The site on ThiS, a small sulfur carrier in thiamine biosynthesis, posed a problem of mixed chemistry. A binder had to cover aliphatic side chains on the target's strands while accommodating the charged residues and exposed loop backbone around them. This ThiS came from the Bacteroidota/Chlorobiota group, and the binder was a 122-residue nanobody. Every structure and effect below was computed from a model of the interface, and none was measured.

Target: MNIKINGEILELNEKTNLSEFVTHRLNGKEPRGIAVALNDMIIPKSKWNETILSENDNVEIVHAVQGG

Starting nanobody: QVQLQESGGGLVQPGGSLTLSCAASGYTNNTVATGWFRQAPGKENEGVAAIFVSPPRTTYADSVKGRFTISRDNAKDTVYLRMNSLKPEDTAIYYCASFVYDEEDEDVYTYWGQGTQVTVSS

Numbering runs sequentially along each chain, without an antibody scheme. The template means the best design at the time.

## Round 1: D105T

Asp105, in the binder's CDR3, hydrogen-bonded through its backbone to target Arg32. Under D105T, predicted affinity hardly moved, and the starting design remained the template. Threonine kept the bond, which presumably needed no particular side chain.

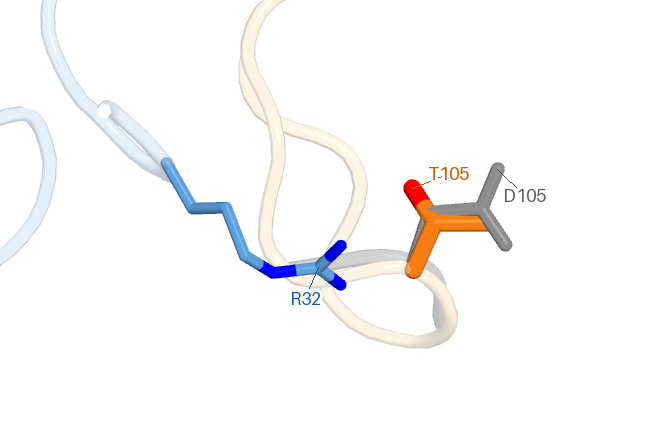
D105T beside target Arg32, with the old side chain gray, the new one orange and the target blue. In every panel, a dashed line is a polar contact in that particular model; the text follows the consensus of the predictions, so the two can differ.

## Round 2: T110E

Thr110 in CDR3 rested against target Pro44. With T110E, modelled binding held, and the template stayed. Glutamate kept that contact and hydrogen-bonded to the backbone of target Lys45. Any gain may have been offset elsewhere, since binder Glu106 lost its backbone bond to target Gly33 and binder Glu44 approached the like charge of target Glu50.

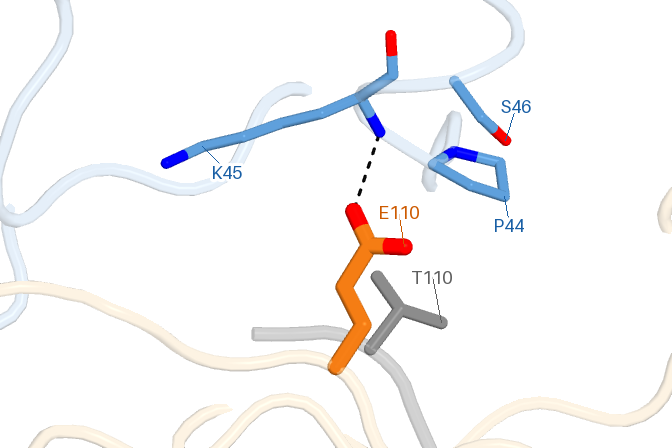
T110E with target Pro44, Lys45 and Ser46.

## Round 3: T110D

T110D put a shorter acid in place of the same threonine beside target Pro44. The predicted consequence was stronger binding, and this became the template. Aspartate only grazed the proline, and binder Phe37 lost contact with it, so the contacts did not explain the gain.

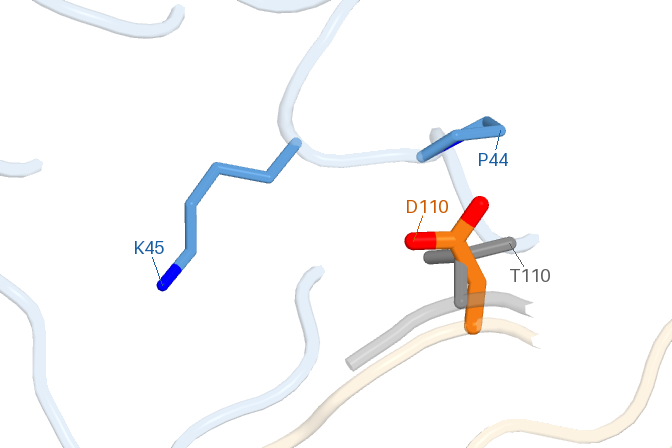
T110D with target Pro44 and Lys45.

## Round 4: F52W

Phe52 in CDR2 lay against target Ile42. Per the model, binding moved upward after F52W, and the edit was carried forward. Tryptophan kept Ile42 and also reached target Ala37 and Val62. The larger ring probably covered more of the nonpolar strand surface, outweighing a renewed approach of binder Glu44 to target Glu50.

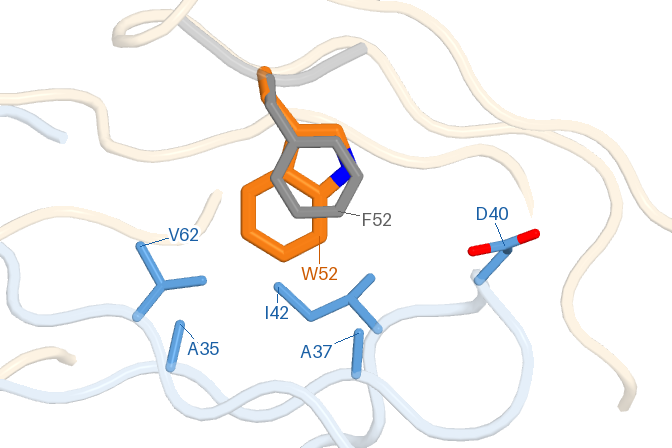
F52W among target Ala35, Ala37, Asp40, Ile42 and Val62.

## Round 5: F99L

Phe99 in CDR3 touched target Ile42 and Pro44. F99L was predicted to be neutral for binding and was not adopted. Leucine kept both contacts, suggesting that an aromatic ring was unnecessary. Nearby packing was redistributed: binder Phe37 and Ala50 met target Ile42, binder Trp52 traded target Ala37 for Ala35, and binder Val32 left target Ala64.

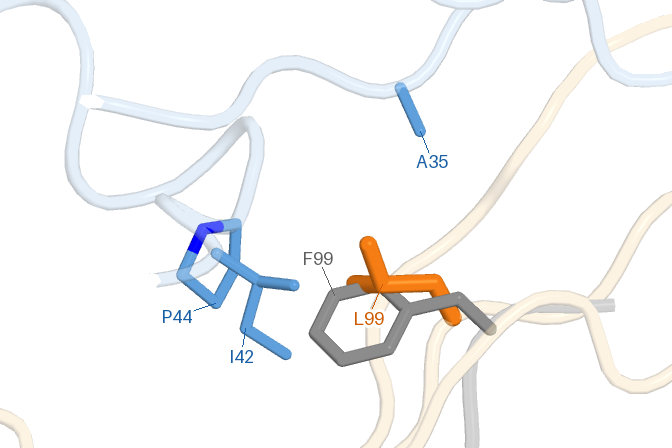
F99L with target Ala35, Ile42 and Pro44.

## Round 6: E106L

Glu106 in CDR3 shared a backbone-to-backbone hydrogen bond with target Gly33. Computed affinity for E106L showed no real departure from the template, which was retained. The bond survived, as one would expect of a main-chain interaction, and the acid appeared dispensable.

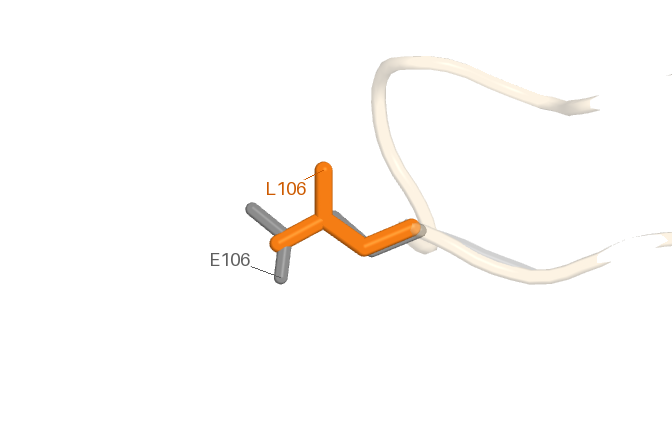
E106L, with no target residue near enough to be drawn.

## Round 7: S54G+F99Y+D107E

Binder Ser54, in CDR2, had no steady partner, and Phe99 touched target Ile42 and Pro44. Binder Asp107 engaged three target residues, leaning on Arg32, hydrogen-bonding to the Gly33 backbone and forming a salt bridge with Lys45. Under S54G+F99Y+D107E, predicted affinity fell sharply, and the edits were dropped. The nanobody could no longer be placed reliably. Added flexibility, a buried hydroxyl or a longer acid might each have been responsible.

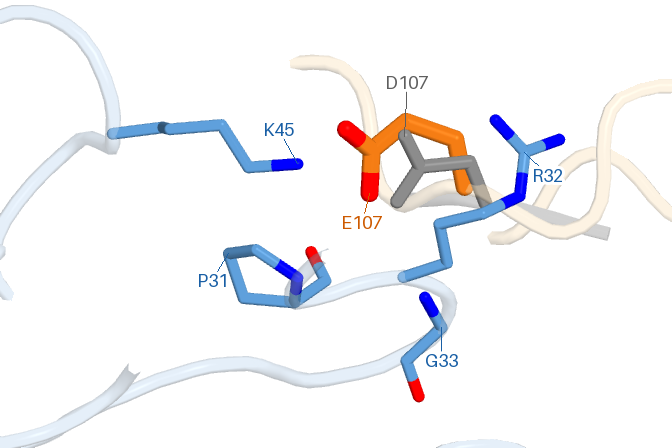
D107E, with the variant laid onto the earlier pose, near target Pro31, Arg32, Gly33 and Lys45.

## Round 8: Y101I

Tyr101 in CDR3 lay across target Gly33, Ala64 and Val65. With Y101I, modelled binding worsened greatly, so tyrosine stayed. Isoleucine touched target Ala64 and Gln66 instead, and binder Asp105 lost its bond to target Arg32. A short, branched side chain apparently could not span the two target loops as the ring had.

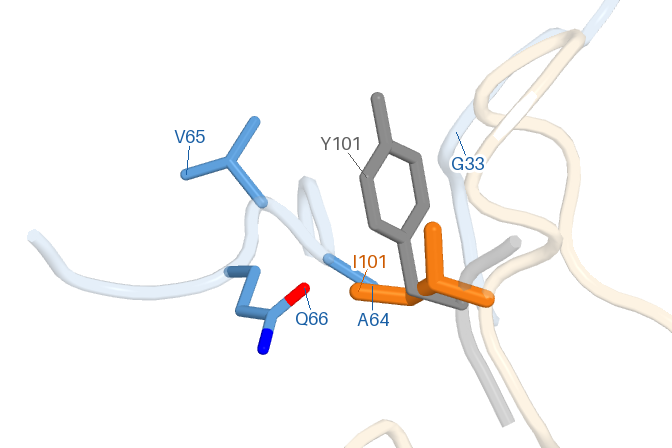
Y101I with target Gly33, Ala64, Val65 and Gln66.

## Round 9: Y101L

Y101L put leucine in place of the same ring between target Gly33, Ala64 and Val65. The predicted consequence was weaker binding, though less severely so than with isoleucine, and the template stood. Leucine also settled against target Ala64 and Gln66, while binder Asp107 came away from target Arg32. Hydrophobicity alone seemed a poor substitute for tyrosine's shape.

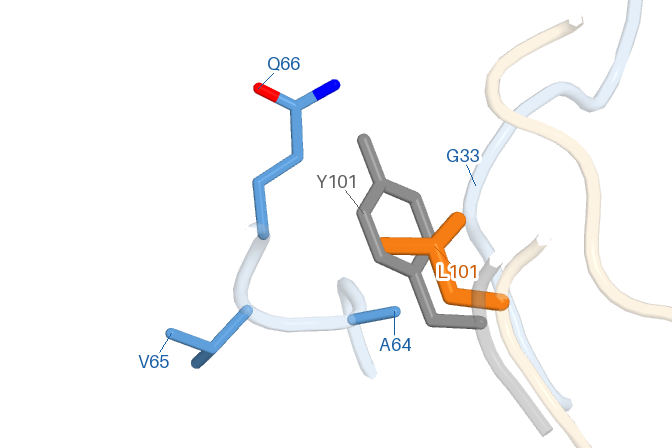
Y101L with target Gly33, Ala64, Val65 and Gln66.

## Round 10: V32A+A50R+D105Y

In the binder, Val32 of CDR1 touched target Ala64, Ala50 of CDR2 brushed target Met41 and Ile42, and the Asp105 backbone bonded to target Arg32. Per the model, binding moved far downward after V32A+A50R+D105Y, and the set was discarded. No dependable arrangement of the complex emerged. Fitting arginine into an alanine's space was a plausible difficulty, but this round did not isolate it.

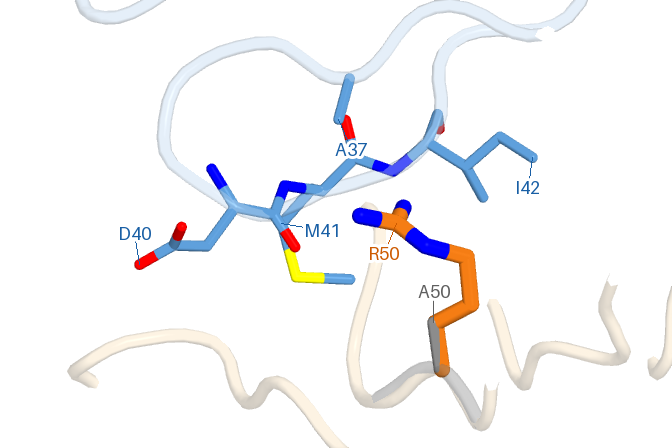
A50R, with the variant laid onto the earlier pose, near target Ala37, Asp40, Met41 and Ile42.

## Round 11: D107L

D107L removed the binder acid that engaged target Arg32, Gly33 and Lys45. It was predicted to be detrimental to binding and was not kept. Leucine made only glancing contact with target Pro31, Arg32 and Lys45, and binder Asp105 lost its bond to Arg32. A bulky hydrocarbon probably suited this polar corner poorly, offering nothing in place of the hydrogen bond and salt bridge.

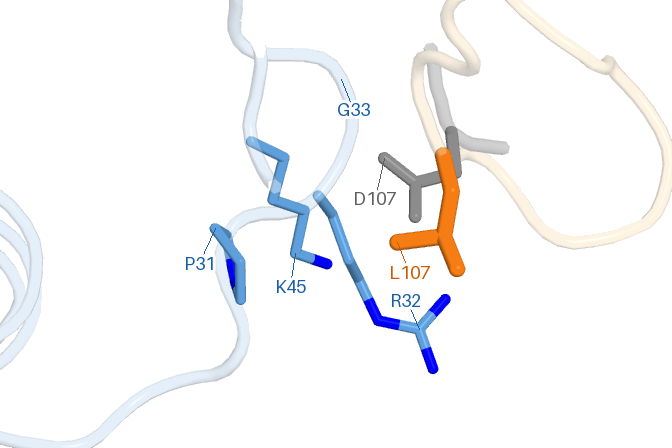
D107L with target Pro31, Arg32, Gly33 and Lys45.

## Round 12: Y101R

Y101R placed a long, charged side chain where the binder's tyrosine met target Gly33, Ala64 and Val65. Computed affinity showed a steep decline from the template, which was retained. Arginine kept only Ala64. All three single replacements had now lost Gly33 and Val65, suggesting that the broad, rigid ring mattered more than length.

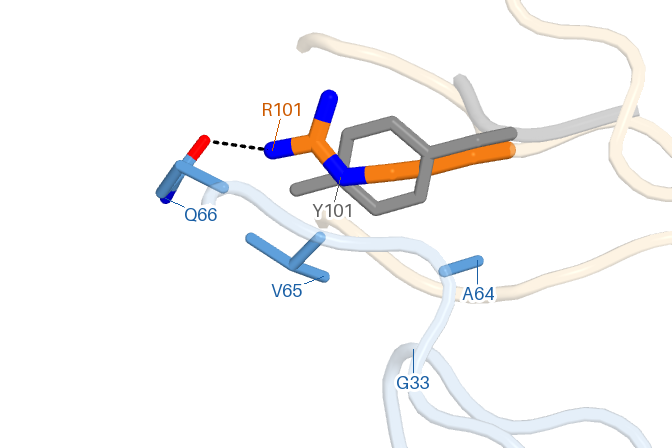
Y101R with target Gly33, Ala64, Val65 and Gln66.

## Round 13: D105E

D105E lengthened the binder acid whose backbone bonded to target Arg32. Under this edit, predicted affinity stayed about level, and the template was unchanged. The bond persisted, again implying little dependence on the side chain. Binder Glu44 moved away from target Glu50 without evident benefit.

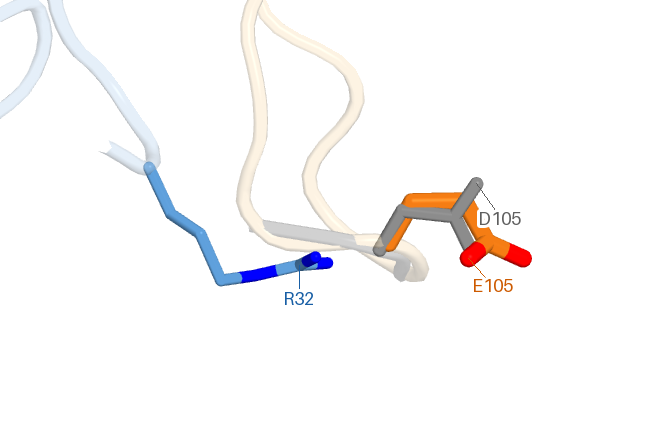
D105E beside target Arg32.

## Round 14: E106G

E106G stripped the side chain from the binder residue paired with the backbone of target Gly33. Modelled binding held, and the edit was not adopted. Even glycine kept the pairing, consistent with a mainly backbone role. Binder Asp105 gained a salt bridge to target Arg32, which brought no net advantage.

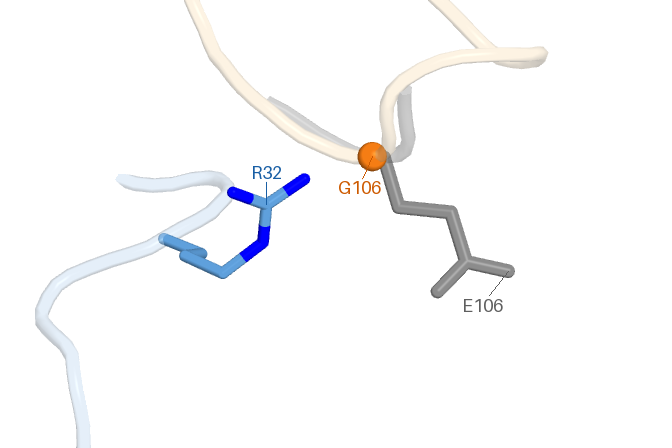
E106G near target Arg32.

## Round 15: A33L+S54L+D107L

In the binder, Ala33 of CDR1 grazed target Ile42, Ser54 had no steady contact, and Asp107 engaged target Arg32, Gly33 and Lys45. The predicted consequence of A33L+S54L+D107L was much weaker binding, and the template stood. The nanobody shifted, with Leu33 meeting target Val62, Leu107 just reaching target Val65 and Leu54 still free. Binder Thr59 lost its bond to the backbone of target Asp40, and binder Phe99 left target Pro44. D107L alone had cost less, so the other edits probably added to the damage.

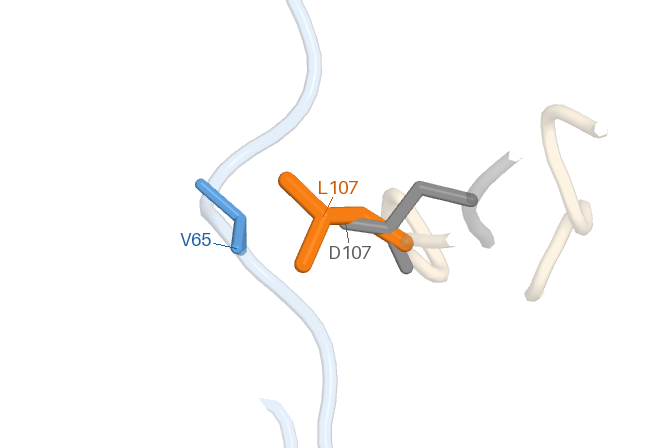
D107L near target Val65, with the old binder laid onto the new pose.

## Round 16: F99L+E106L+D107T

Binder Phe99 touched target Ile42 and Pro44, Glu106 paired with target Gly33, and Asp107 engaged target Arg32, Gly33 and Lys45. Per the model, binding moved upward after F99L+E106L+D107T, and all three entered the template.

Leu99 kept its contacts and, as in round 5, binder Phe37 and Ala50 closed on target Ile42 while Trp52 traded target Ala37 for Ala35. Leu106 kept the backbone bond and now lay against target Arg32. Thr107 touched target Lys45 without a salt bridge, so a compact polar residue seemed sufficient in this setting. Both leucines had been neutral alone and threonine was never tried alone, leaving the credit with the combination.

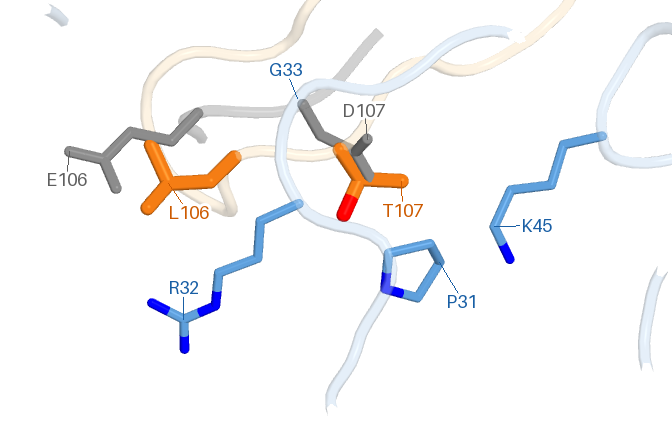
D107T and E106L with target Pro31, Arg32, Gly33 and Lys45.

## Round 17: A50L

The methyl group of binder Ala50 now sat against target Ile42. A50L was predicted to be severely detrimental to binding and was rejected. The model found no trustworthy placement for the nanobody. Since leucine is also nonpolar, the likeliest cause was lack of room.

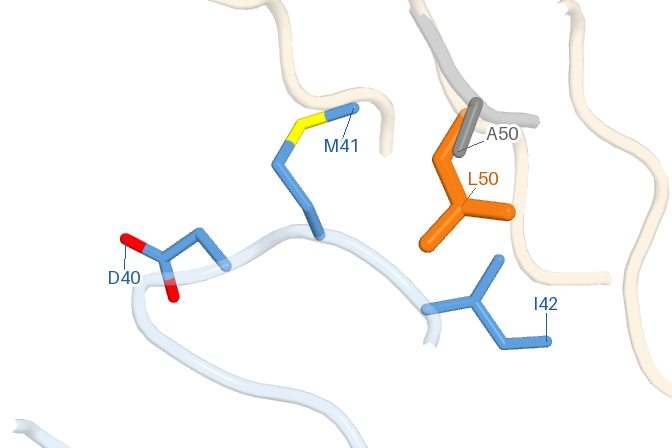
A50L with target Asp40, Met41 and Ile42.

## Round 18: A50E+T59Y+Y101L

In the binder, Ala50 touched target Ile42, Thr59 rested on target Asp40 and bonded to its backbone, and Tyr101 met target Gly33 and Val65. Computed affinity for A50E+T59Y+Y101L showed a large decline, and the template was retained. The complex was too uncertain for contacts to be read. Y101L had been unfavorable before, and crowding at position 50 or loss of the threonine's bond may have compounded it.

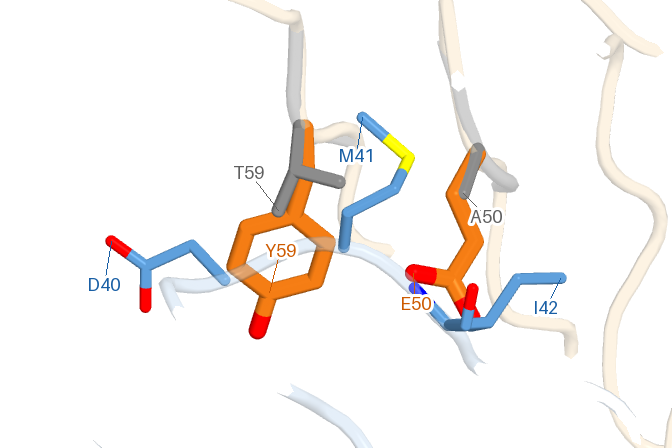
T59Y and A50E, with the variant laid onto the earlier pose, near target Asp40, Met41 and Ile42.

## Round 19: S54A+D105T+Y109L

Binder Ser54, Asp105 and Tyr109 all lacked steady target contacts in this template. Under S54A+D105T+Y109L, predicted affinity moved upward, and the edits were kept. None of the new residues engaged the target steadily either, and binder Thr107 lost its contact with target Lys45. The contacts left the gain unexplained, although an effect on loop conformation was possible.

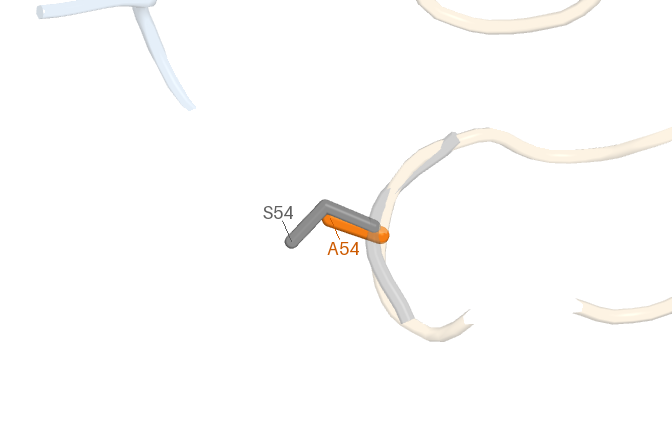
S54A, with no target residue near enough to be drawn.

## The resulting design

The best design came from round 19 and carried F52W+S54A+F99L+D105T+E106L+D107T+Y109L+T110D. It was predicted to bind far better than the starting nanobody, with a confidently modelled interface.

Final nanobody: QVQLQESGGGLVQPGGSLTLSCAASGYTNNTVATGWFRQAPGKENEGVAAIWVAPPRTTYADSVKGRFTISRDNAKDTVYLRMNSLKPEDTAIYYCASLVYDEETLTVLDYWGQGTQVTVSS

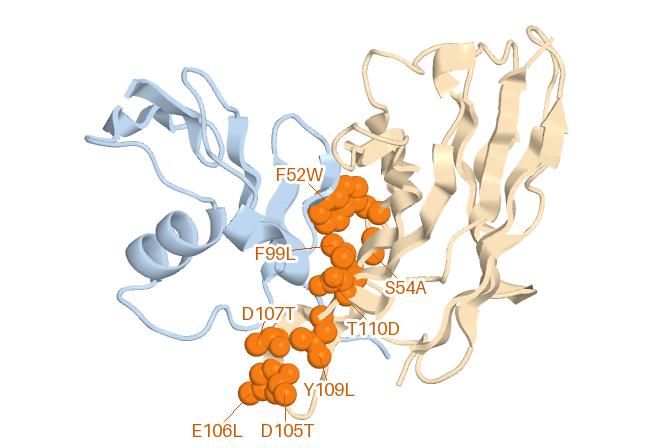
The whole final complex, with the target pale blue, the binder pale orange and side chains that differ from the start as orange spheres.

## What this target wants

The predictions favored a closely fitted nonpolar surface around target Ile42 and Pro44. Binder Ala33, Phe37, Ala50, Trp52 and Leu99 surrounded the isoleucine, with Phe37, Leu99 and Trp112 also covering the proline. Position 52 favored a large aromatic, position 99 accepted leucine or phenylalanine, and position 50 appeared to need a small residue.

Along the target's Arg32 to Ile34 stretch, the favored design used binder Tyr101, Val108 and the backbone of residue 106. The side chains at binder positions 105 and 106 could vary, while 107 did best when compact and polar. Polar contacts completed the final model: binder Arg57 paired with target Glu60, Thr59 bonded to the backbone of target Asp40, and Asp110 now hydrogen-bonded to target Ser46 and the Lys45 backbone. Of those three binder positions, only 110 was varied alone, and it favored aspartate over threonine or glutamate.

The predictions argued against adding bulk at binder position 50, exchanging the ring at 101 for an aliphatic or charged side chain, and placing leucine at 107.